Scientist: The target is the energy transducer TonB from Burkholderiaceae, with this sequence: MSGLDQYKVAAAQRVTEVNAREITPGNPQPMLRSVVSLEYWVDRGGNVTRVALYRSNGDHEAERIAIASLRRASPLPAPSRALVDSSGRVRAVETWLFNNDGRYQLRSVAAPQIDGQ

The starting design is a 70-residue minibinder: MTEKEKYVKRMMEAVALYPEIDEASLEEAERILENQYRFLLRQVSGEAAEVAEKEYEEIKRRFRAAEEER

Here is the predicted structure of the unmutated complex.
Amino acid sequence: MSGLDQYKVAAAQRVTEVNAREITPGNPQPMLRSVVSLEYWVDRGGNVTRVALYRSNGDHEAERIAIASLRRASPLPAPSRALVDSSGRVRAVETWLFNNDGRYQLRSVAAPQIDGQ
Amino acid sequence: MTEKEKYVKRMMEAVALYPEIDEASLEEAERILENQYRFLLRQVSGEAAEVAEKEYEEIKRRFRAAEEER
């Protein structure tokens, strides 16, 4: 697993921890309401400096929830110096997988569905 | 388009994004697609069911095309 992949897991764990009441418990549900992918940029201190919509199925409520959850979790873990680009930032993509009740899981920390679906 | 039809379209389109974002197996994505489609058909009829069917057929074509690119 690359250093960026390890960072994304740590960042997703932070987002999950901060937003625990919004997280789907257990395995991802087989029925998806929405998928939202966000680009985000993090500085050396872990501050989220920019968020952009990367991909979405057009559920604007889910888009707002995803953006808010990421901003609420700032600061994220500080990235290692090896990951920081010439602008002093790390760019990553994270995906929110929303179920019907409006809760979600983050792709970087979601377990694959092996049993039942 | 009615609110029900928009909801159906969004739910079908969510599964279309799954393999491109997640890099999940196409077999798993097809199972998710089939489950989503069957769920919607139990809840809707008429024009909303036609939207679900249209989206299902298009997404199935995309999954098969992606599998052949592998």
């Amino acid at each position: 697993m690359s250093g960026l992949d390890q960072y994304k897991v740590a960042a997703a764990q932070r987002v999950t921890e901060v937003n625990a009441r919004e997280i789907t418990p257990g395995n991802p549900q087989p029925m998806l309401r929405s998928v939202v992918s966000l680009e985000y940029w993090v500085d050396r201190g872990g501050n989220v400096t920019r968020v952009a919509l990367y991909r979405s199925n057009g559920d604007h409520e889910a888009e707002r929830i995803a953006i808010a959850s990421l901003r609420r979790a700032s600061p994220l873990p500080a990235p290692s110096r090896a990951l920081v680009d010439s602008s002093g930032r790390v760019r990553a993509v994270e995906t929110w997988l929303f179920n019907n009740d409006g809760r979600y899981q983050l792709r970087s920390v979601a377990a694959p569905q092996i049993d039942g679906q | 388009m009615t609110e029900k039809e928009k909801y159906v379209k969004r739910m079908m389109e969510a599964v279309a994004l799954y393999p491109e974002i997640d890099e999940a197996s196409l077999e798993e994505a097809e199972r998710i697609l089939e489950n989503q489609y069957r769920f919607l058909l139990r809840q809707v009829s008429g024009e909303a069911a036609e939207v679900a069917e249209k989206e299902y057929e298009e997404i199935k074509r995309r999954f098969r095309a992606a599998e052949e690119e592998r």

How does it sit on the target?

Colleague: It is a helical design with no reliable placement on TonB. All the structures and outcomes here are computed predictions, untested by experiment.

Scientist: In the first trial, would M11Y+N35V+Q36S+F39W leave it binding any differently?

Colleague: Yes, more weakly, by prediction. Tyrosine enters helix 1, while helix 2 trades two amides for valine and serine and gains a larger ring. Neither design has a dependable pose, so contacts can't explain the decline. The start remains the incumbent, our best design so far.

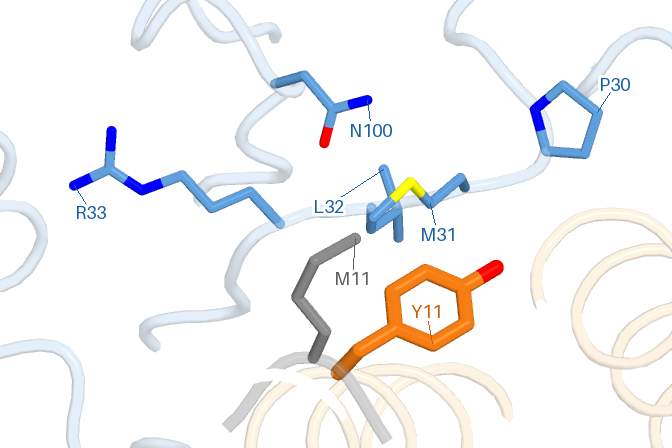
M11Y is shown with the old side chain in gray, the new in orange, and target residues P30, M31, L32, R33 and N100 in blue. Only one of the repeated predictions is pictured each time, with dashes for its possible hydrogen bonds; the text follows the consensus of the predictions, so the two can differ.

Scientist: Is M11F+D22M+I32L something I'd regret ordering?

Colleague: Not really; predicted binding is about unchanged. Helix 1 gains a ring and loses an acid, and helix 2 swaps isoleucine for its isomer. The binder still finds no definite site, and the incumbent stays.

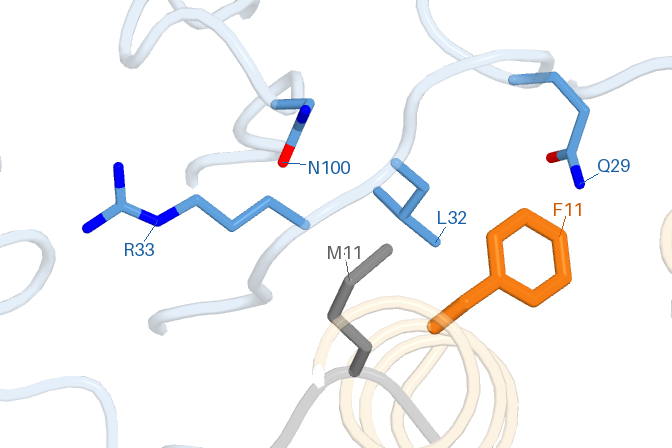
M11F is shown with target residues Q29, L32, R33 and N100.

Scientist: Is complex formation favoured or disfavoured by D22M+Q36P+F39Y?

Colleague: Disfavoured, in the model. Proline lacks the backbone hydrogen that a helix uses for bonding, so it may unsettle helix 2, but there are no trustworthy contacts to interpret before or after.

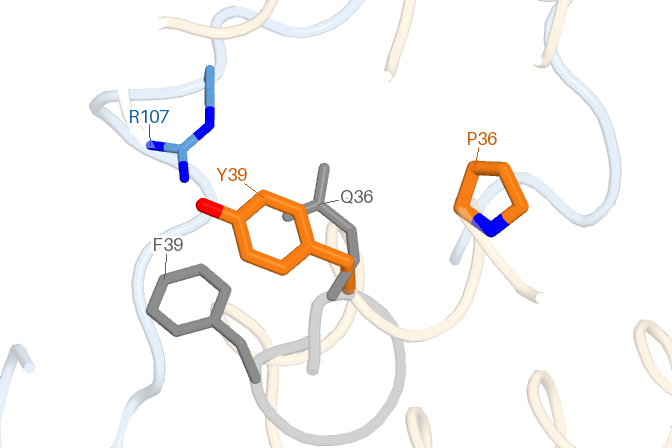
F39Y and Q36P are shown with target R107, the old binder laid onto the new pose.

Scientist: Is the M11R+E13I+S25P+I32L variant a stronger or weaker binder than the incumbent?

Colleague: Much stronger, by prediction, and a defined pose appears. On helix 1, the binder's R11 hydrogen-bonds to target N100 and the backbone of target M31, and lies against target R33. Arginine offers long reach and several hydrogen-bond donors, which plausibly suits that site better than methionine. The binder's I13 rests on target N57, while its P25, in a loop, and L32 make no lasting contact. No substitution earns sole credit, and all four carry forward in the new incumbent.

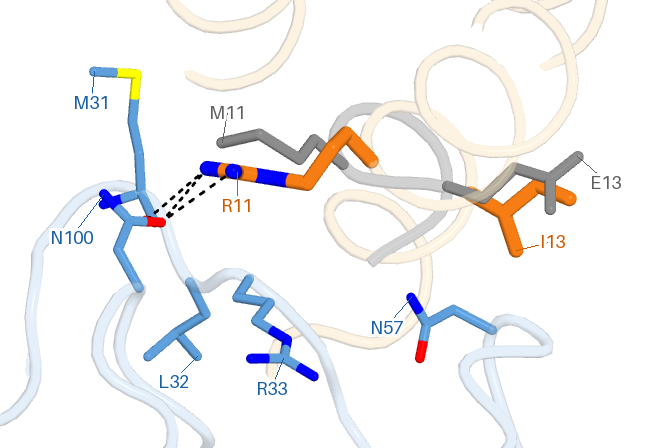
M11R and E13I are shown with target residues M31, L32, R33, N57 and N100.

Scientist: True or false: with L17F+E20Y, the binder no longer binds as well as the incumbent.

Colleague: True, it is predicted to bind far less well. In the incumbent, L17 nestles against target V35, S56 and N57, and E20 meets target I114. With rings at both helix 1 positions, the placement becomes uncertain. They may fit poorly, though this trial can't separate their effects.

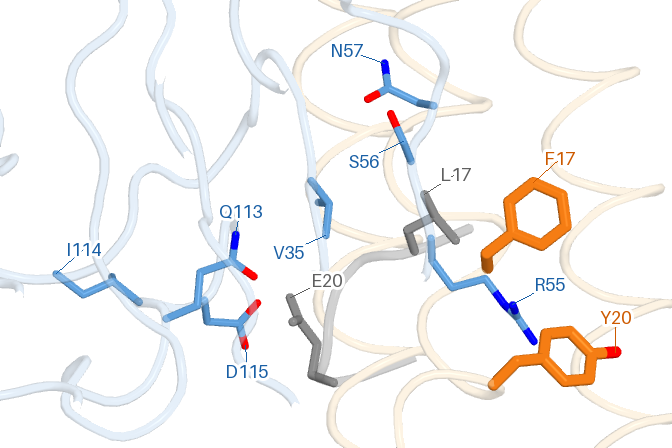
L17F and E20Y are shown with target residues including V35, S56, N57 and I114.

Scientist: I need a short answer for my report: what is the expected effect of R10K+R11D+Y18W+L32A?

Colleague: It is expected to diminish binding greatly. The incumbent's R10 makes a backbone hydrogen bond to target N57 and touches G58 and D59. Its Y18 lies against target M31, L32 and V35, bonding to that leucine's backbone. Both change while position 11 becomes short and acidic and the binder's own L32 shrinks. No clear pose survives, and the blame could be shared.

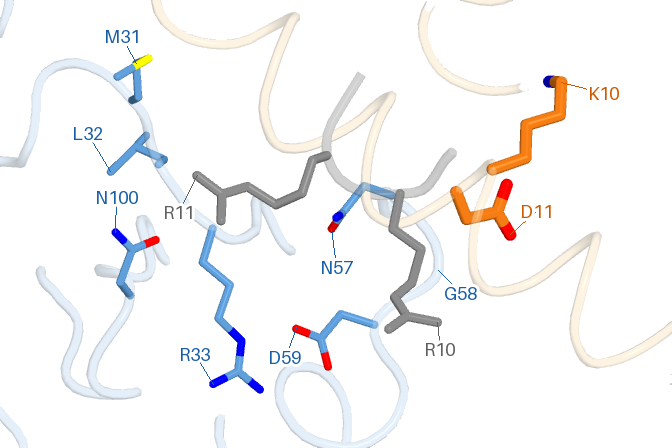
R11D and R10K are laid onto the earlier design's pose, with target residues including M31, R33, N57, D59 and N100.

Scientist: Would L17E+E28M+F39I make it bind any differently from the incumbent?

Colleague: Yes, more weakly in the model. The binder's E17 keeps contact with target V35 and N57, loses S56 and forms a salt bridge with R55. On helix 2, M28 loses the glutamate's faint touch on target I114, while I39 still meets target M31. The new charge pair may not repay the loss of leucine's nonpolar fit, though the other substitutions could also cost something.

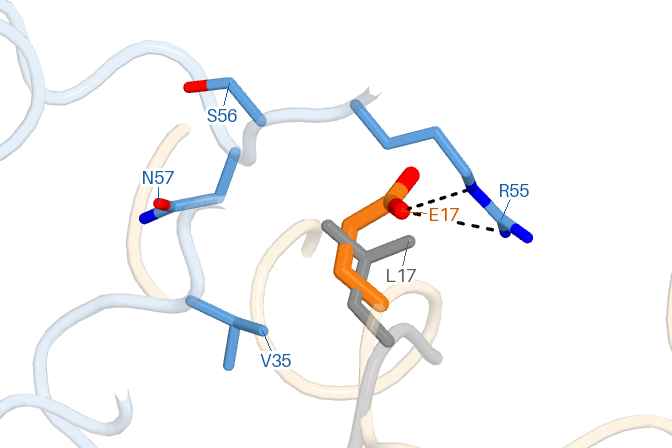
L17E is shown with target residues V35, R55, S56 and N57.

Scientist: Would I regret ordering R11M+P25S?

Colleague: Probably; predicted binding gets much worse. Both positions revert to their starting residues, and the pose is no longer dependable. Methionine can't reproduce arginine's hydrogen bonds to target M31 and N100. Since the binder's P25 has no lasting contact, I suspect the arginine matters more, although proline could help by stiffening the loop.

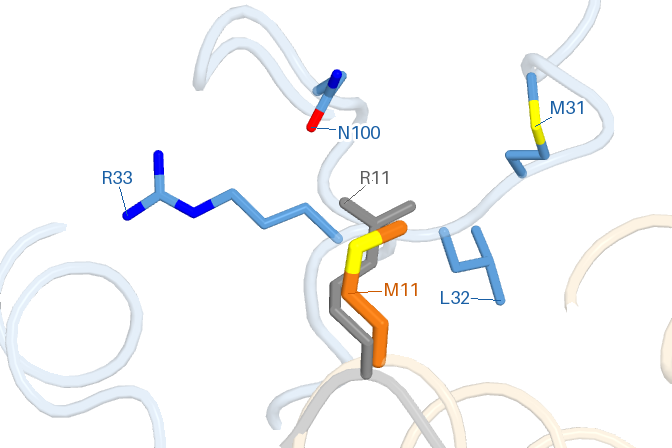
R11M is shown with target residues M31, L32, R33 and N100.

Scientist: Does P19I+Q36P favour or disfavour complex formation?

Colleague: It strongly disfavours it, by prediction. The incumbent's P19, in helix 1, rests against target L97 and R107, and its Q36 grazes target M31 and L32. The variant has no settled placement. Removing one helical proline and introducing another may reshape both helices.

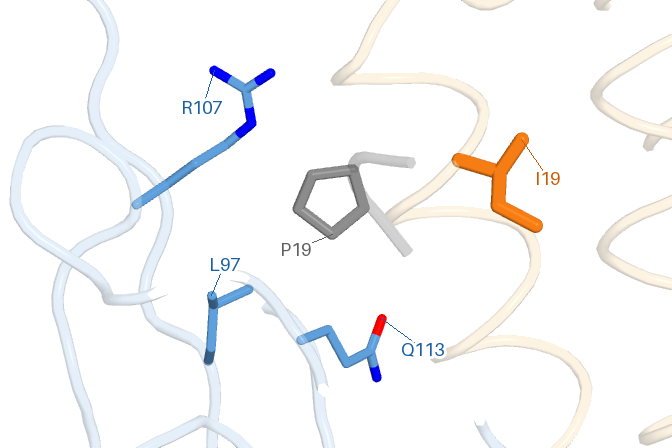
P19I is shown with target residues L97, R107 and Q113.

Scientist: Is R11E+L32Y stronger or weaker than the incumbent?

Colleague: Far weaker, as modelled, with no reliable pose. Glutamate can't donate the hydrogen bonds that the binder's R11 makes to target M31 and N100. The binder's L32 has no steady contact to lose, but a bulky tyrosine there might disturb the fold.

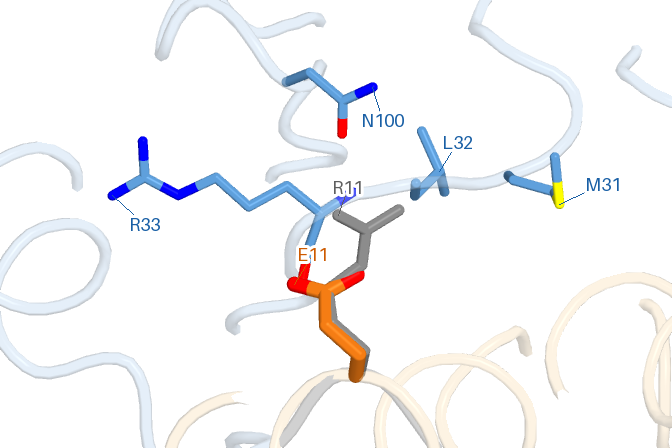
R11E is laid onto the earlier design's pose, with target residues M31, L32, R33 and N100.

Scientist: True or false: R11Q+E20D binds less well than the incumbent.

Colleague: True, and the predicted loss is large. The binder's placement becomes unclear. Glutamine can donate hydrogen bonds, but it is neutral and shorter than arginine, so it may fail to link target M31 and N100. Aspartate also shortens the side chain that reaches target I114, leaving two possible causes.

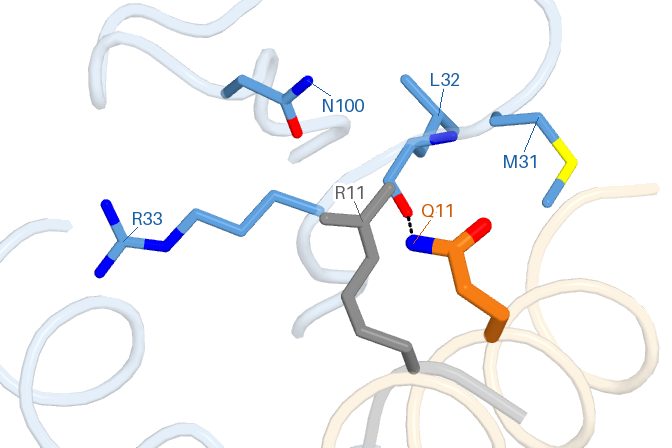
R11Q is shown with target residues M31, L32, R33 and N100.

Scientist: Briefly, what is the expected effect of E20F+Y56L+E69A?

Colleague: It is expected to reduce binding sharply. A ring replaces the acid beside target I114, and the defined pose is lost. The binder's Y56 and E69, on helix 3, have no stable contact with TonB, so any effect of theirs is probably indirect, perhaps through the fold.

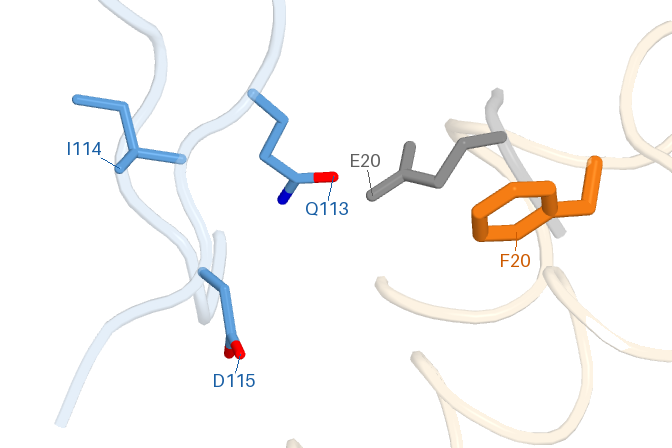
E20F is shown with target residues Q113, I114 and D115.

Scientist: Would V15A+F39Y leave it binding any differently?

Colleague: Yes, more strongly, by prediction. Position 15, in helix 1, has no lasting target contact either way, and Y39 lies against target M31 as phenylalanine does. The gains come elsewhere: the binder's R11, A14 and Y18 now touch target L32, S34 and Q113, respectively. The smaller alanine may let the helix settle differently, or the tyrosine hydroxyl may help. Both substitutions join the incumbent.

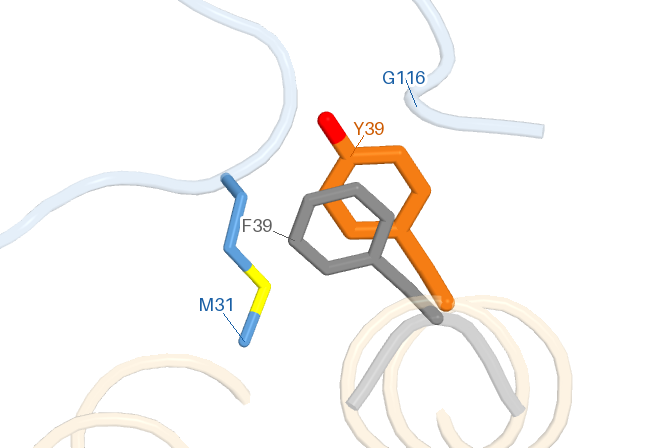
F39Y is shown with target residues M31 and G116, the old binder laid onto the new pose.

Scientist: Is P19A+D22M+A24L an order I'd regret?

Colleague: No, it improves predicted binding greatly. The binder's A19 gives up proline's contacts with target L97 and R107. M22 trades aspartate's salt bridge with target R55 for packing against R107, and L24, in the binder's loop, makes no steady contact.

The pose also shifts. The backbone of target L32 gains hydrogen bonds from the binder's R11 and Q36 and loses the one from Y18, while R11 stops packing against that leucine. Y18 also leaves target V35 and meets L97. Alanine may make helix 1 more regular, and methionine may suit the nonpolar stem of the target's arginine, but neither effect is isolated. All three substitutions carry forward.

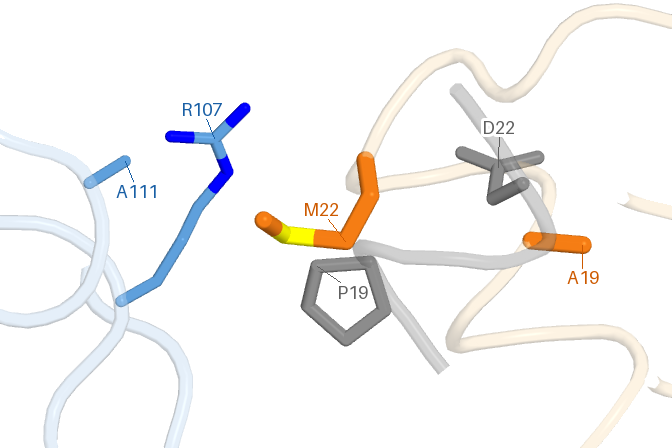
D22M and P19A are shown with target residues R107 and A111, the old binder laid onto the new pose.

Scientist: Is complex formation favoured or disfavoured by I13M+L17F?

Colleague: Heavily disfavoured, in the model. The incumbent's I13 and L17 both touch target N57, with L17 also against V35 and S56, and the variant can't be placed reliably. Phenylalanine at 17 again accompanies a large loss, suggesting that a rigid ring fits poorly, though it has a companion substitution both times.

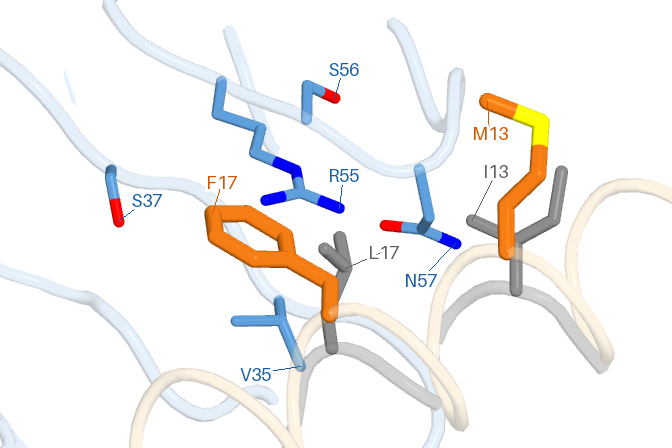
L17F and I13M are shown with target residues V35, S37, R55, S56 and N57.

Scientist: Is L17K+E23W+N35L a stronger or weaker binder than the incumbent?

Colleague: Weaker, by prediction. K17 keeps contact with target V35 and S56 but loses N57, and W23, in the binder's loop, finds no steady partner. On helix 2, positions 35 and 32 go from brushing target M31 and P30, respectively, to packing against them. That apparently isn't enough, perhaps because lysine puts a charge where leucine's nonpolar surface fits better.

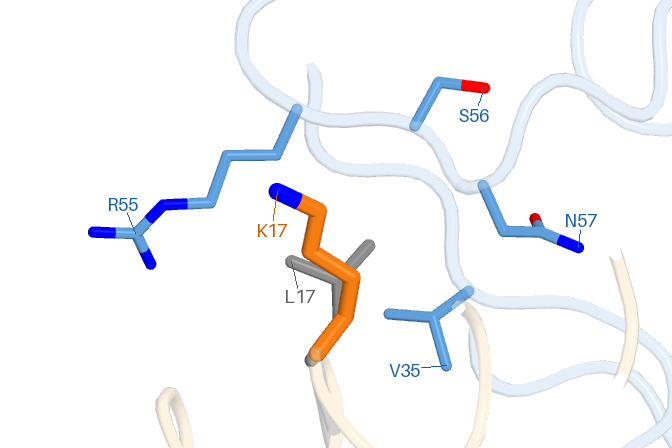
L17K is shown with target residues V35, R55, S56 and N57.

Scientist: True or false: with R11N+A14P+L32S, binding falls short of the incumbent's.

Colleague: True, far short as predicted, and no clear pose remains. Asparagine is probably too short to match R11's bonds to target M31, L32 and N100. Proline may distort helix 1 where A14 meets target S34 and N57, and serine replaces a binder leucine that only skims target P30. Any of these could contribute.

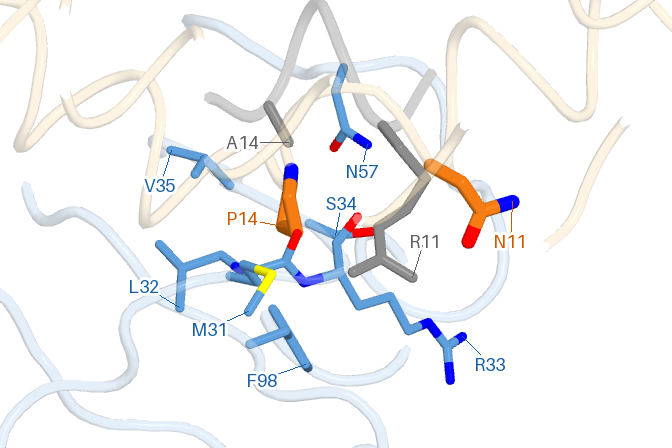
R11N and A14P are laid onto the earlier design's pose, with target residues including M31, L32, R33, S34 and N57.

Scientist: Which design comes out best overall?

Colleague: The one combining M11R+E13I+S25P+I32L, V15A+F39Y and P19A+D22M+A24L. It has a confidently modelled interface and is predicted to bind far better than the start. Its sequence is: MTEKEKYVKRRMIAAALYAEIMELPLEEAERLLENQYRYLLRQVSGEAAEVAEKEYEEIKRRFRAAEEER

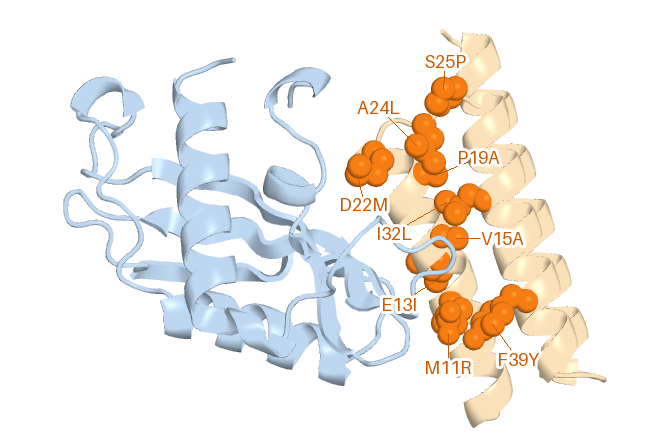
The whole final complex is shown with the target in pale blue, the binder in pale orange and the side chains that differ from the start as orange spheres.

Scientist: So what does this target want from a binder?

Colleague: The predictions favour an interface carried mainly by helix 1, with arginine at 11 bonding to target N100 and the backbone of M31 and L32. Every trial replacing that arginine loses the pose, though always alongside other substitutions. Nearby, the binder's R10, I13, A14 and L17 gather around target N57, suggesting a need for aliphatic side chains at 13 and 17 and a small one at 14.

Further along, the favoured design puts Y18 against target L32 and L97, and E20 in a salt bridge with target R55. Its nonpolar I21 and M22 lie against target R107, with I21 adding a backbone hydrogen bond there and touching target R55 and T95. Helix 2 supplies hydrogen-bonding side chains: Q36 bonds to the backbone of target L32, and Y39 bonds to target N100 while resting on M31.

The predictions argue against a ring or either charge at 17, aromatic residues at 20 and new prolines within the helices, with the caution that all were tried in combination. They favour regular helices that present nonpolar side chains for packing and hydrogen-bond donors long enough to reach the target's backbone.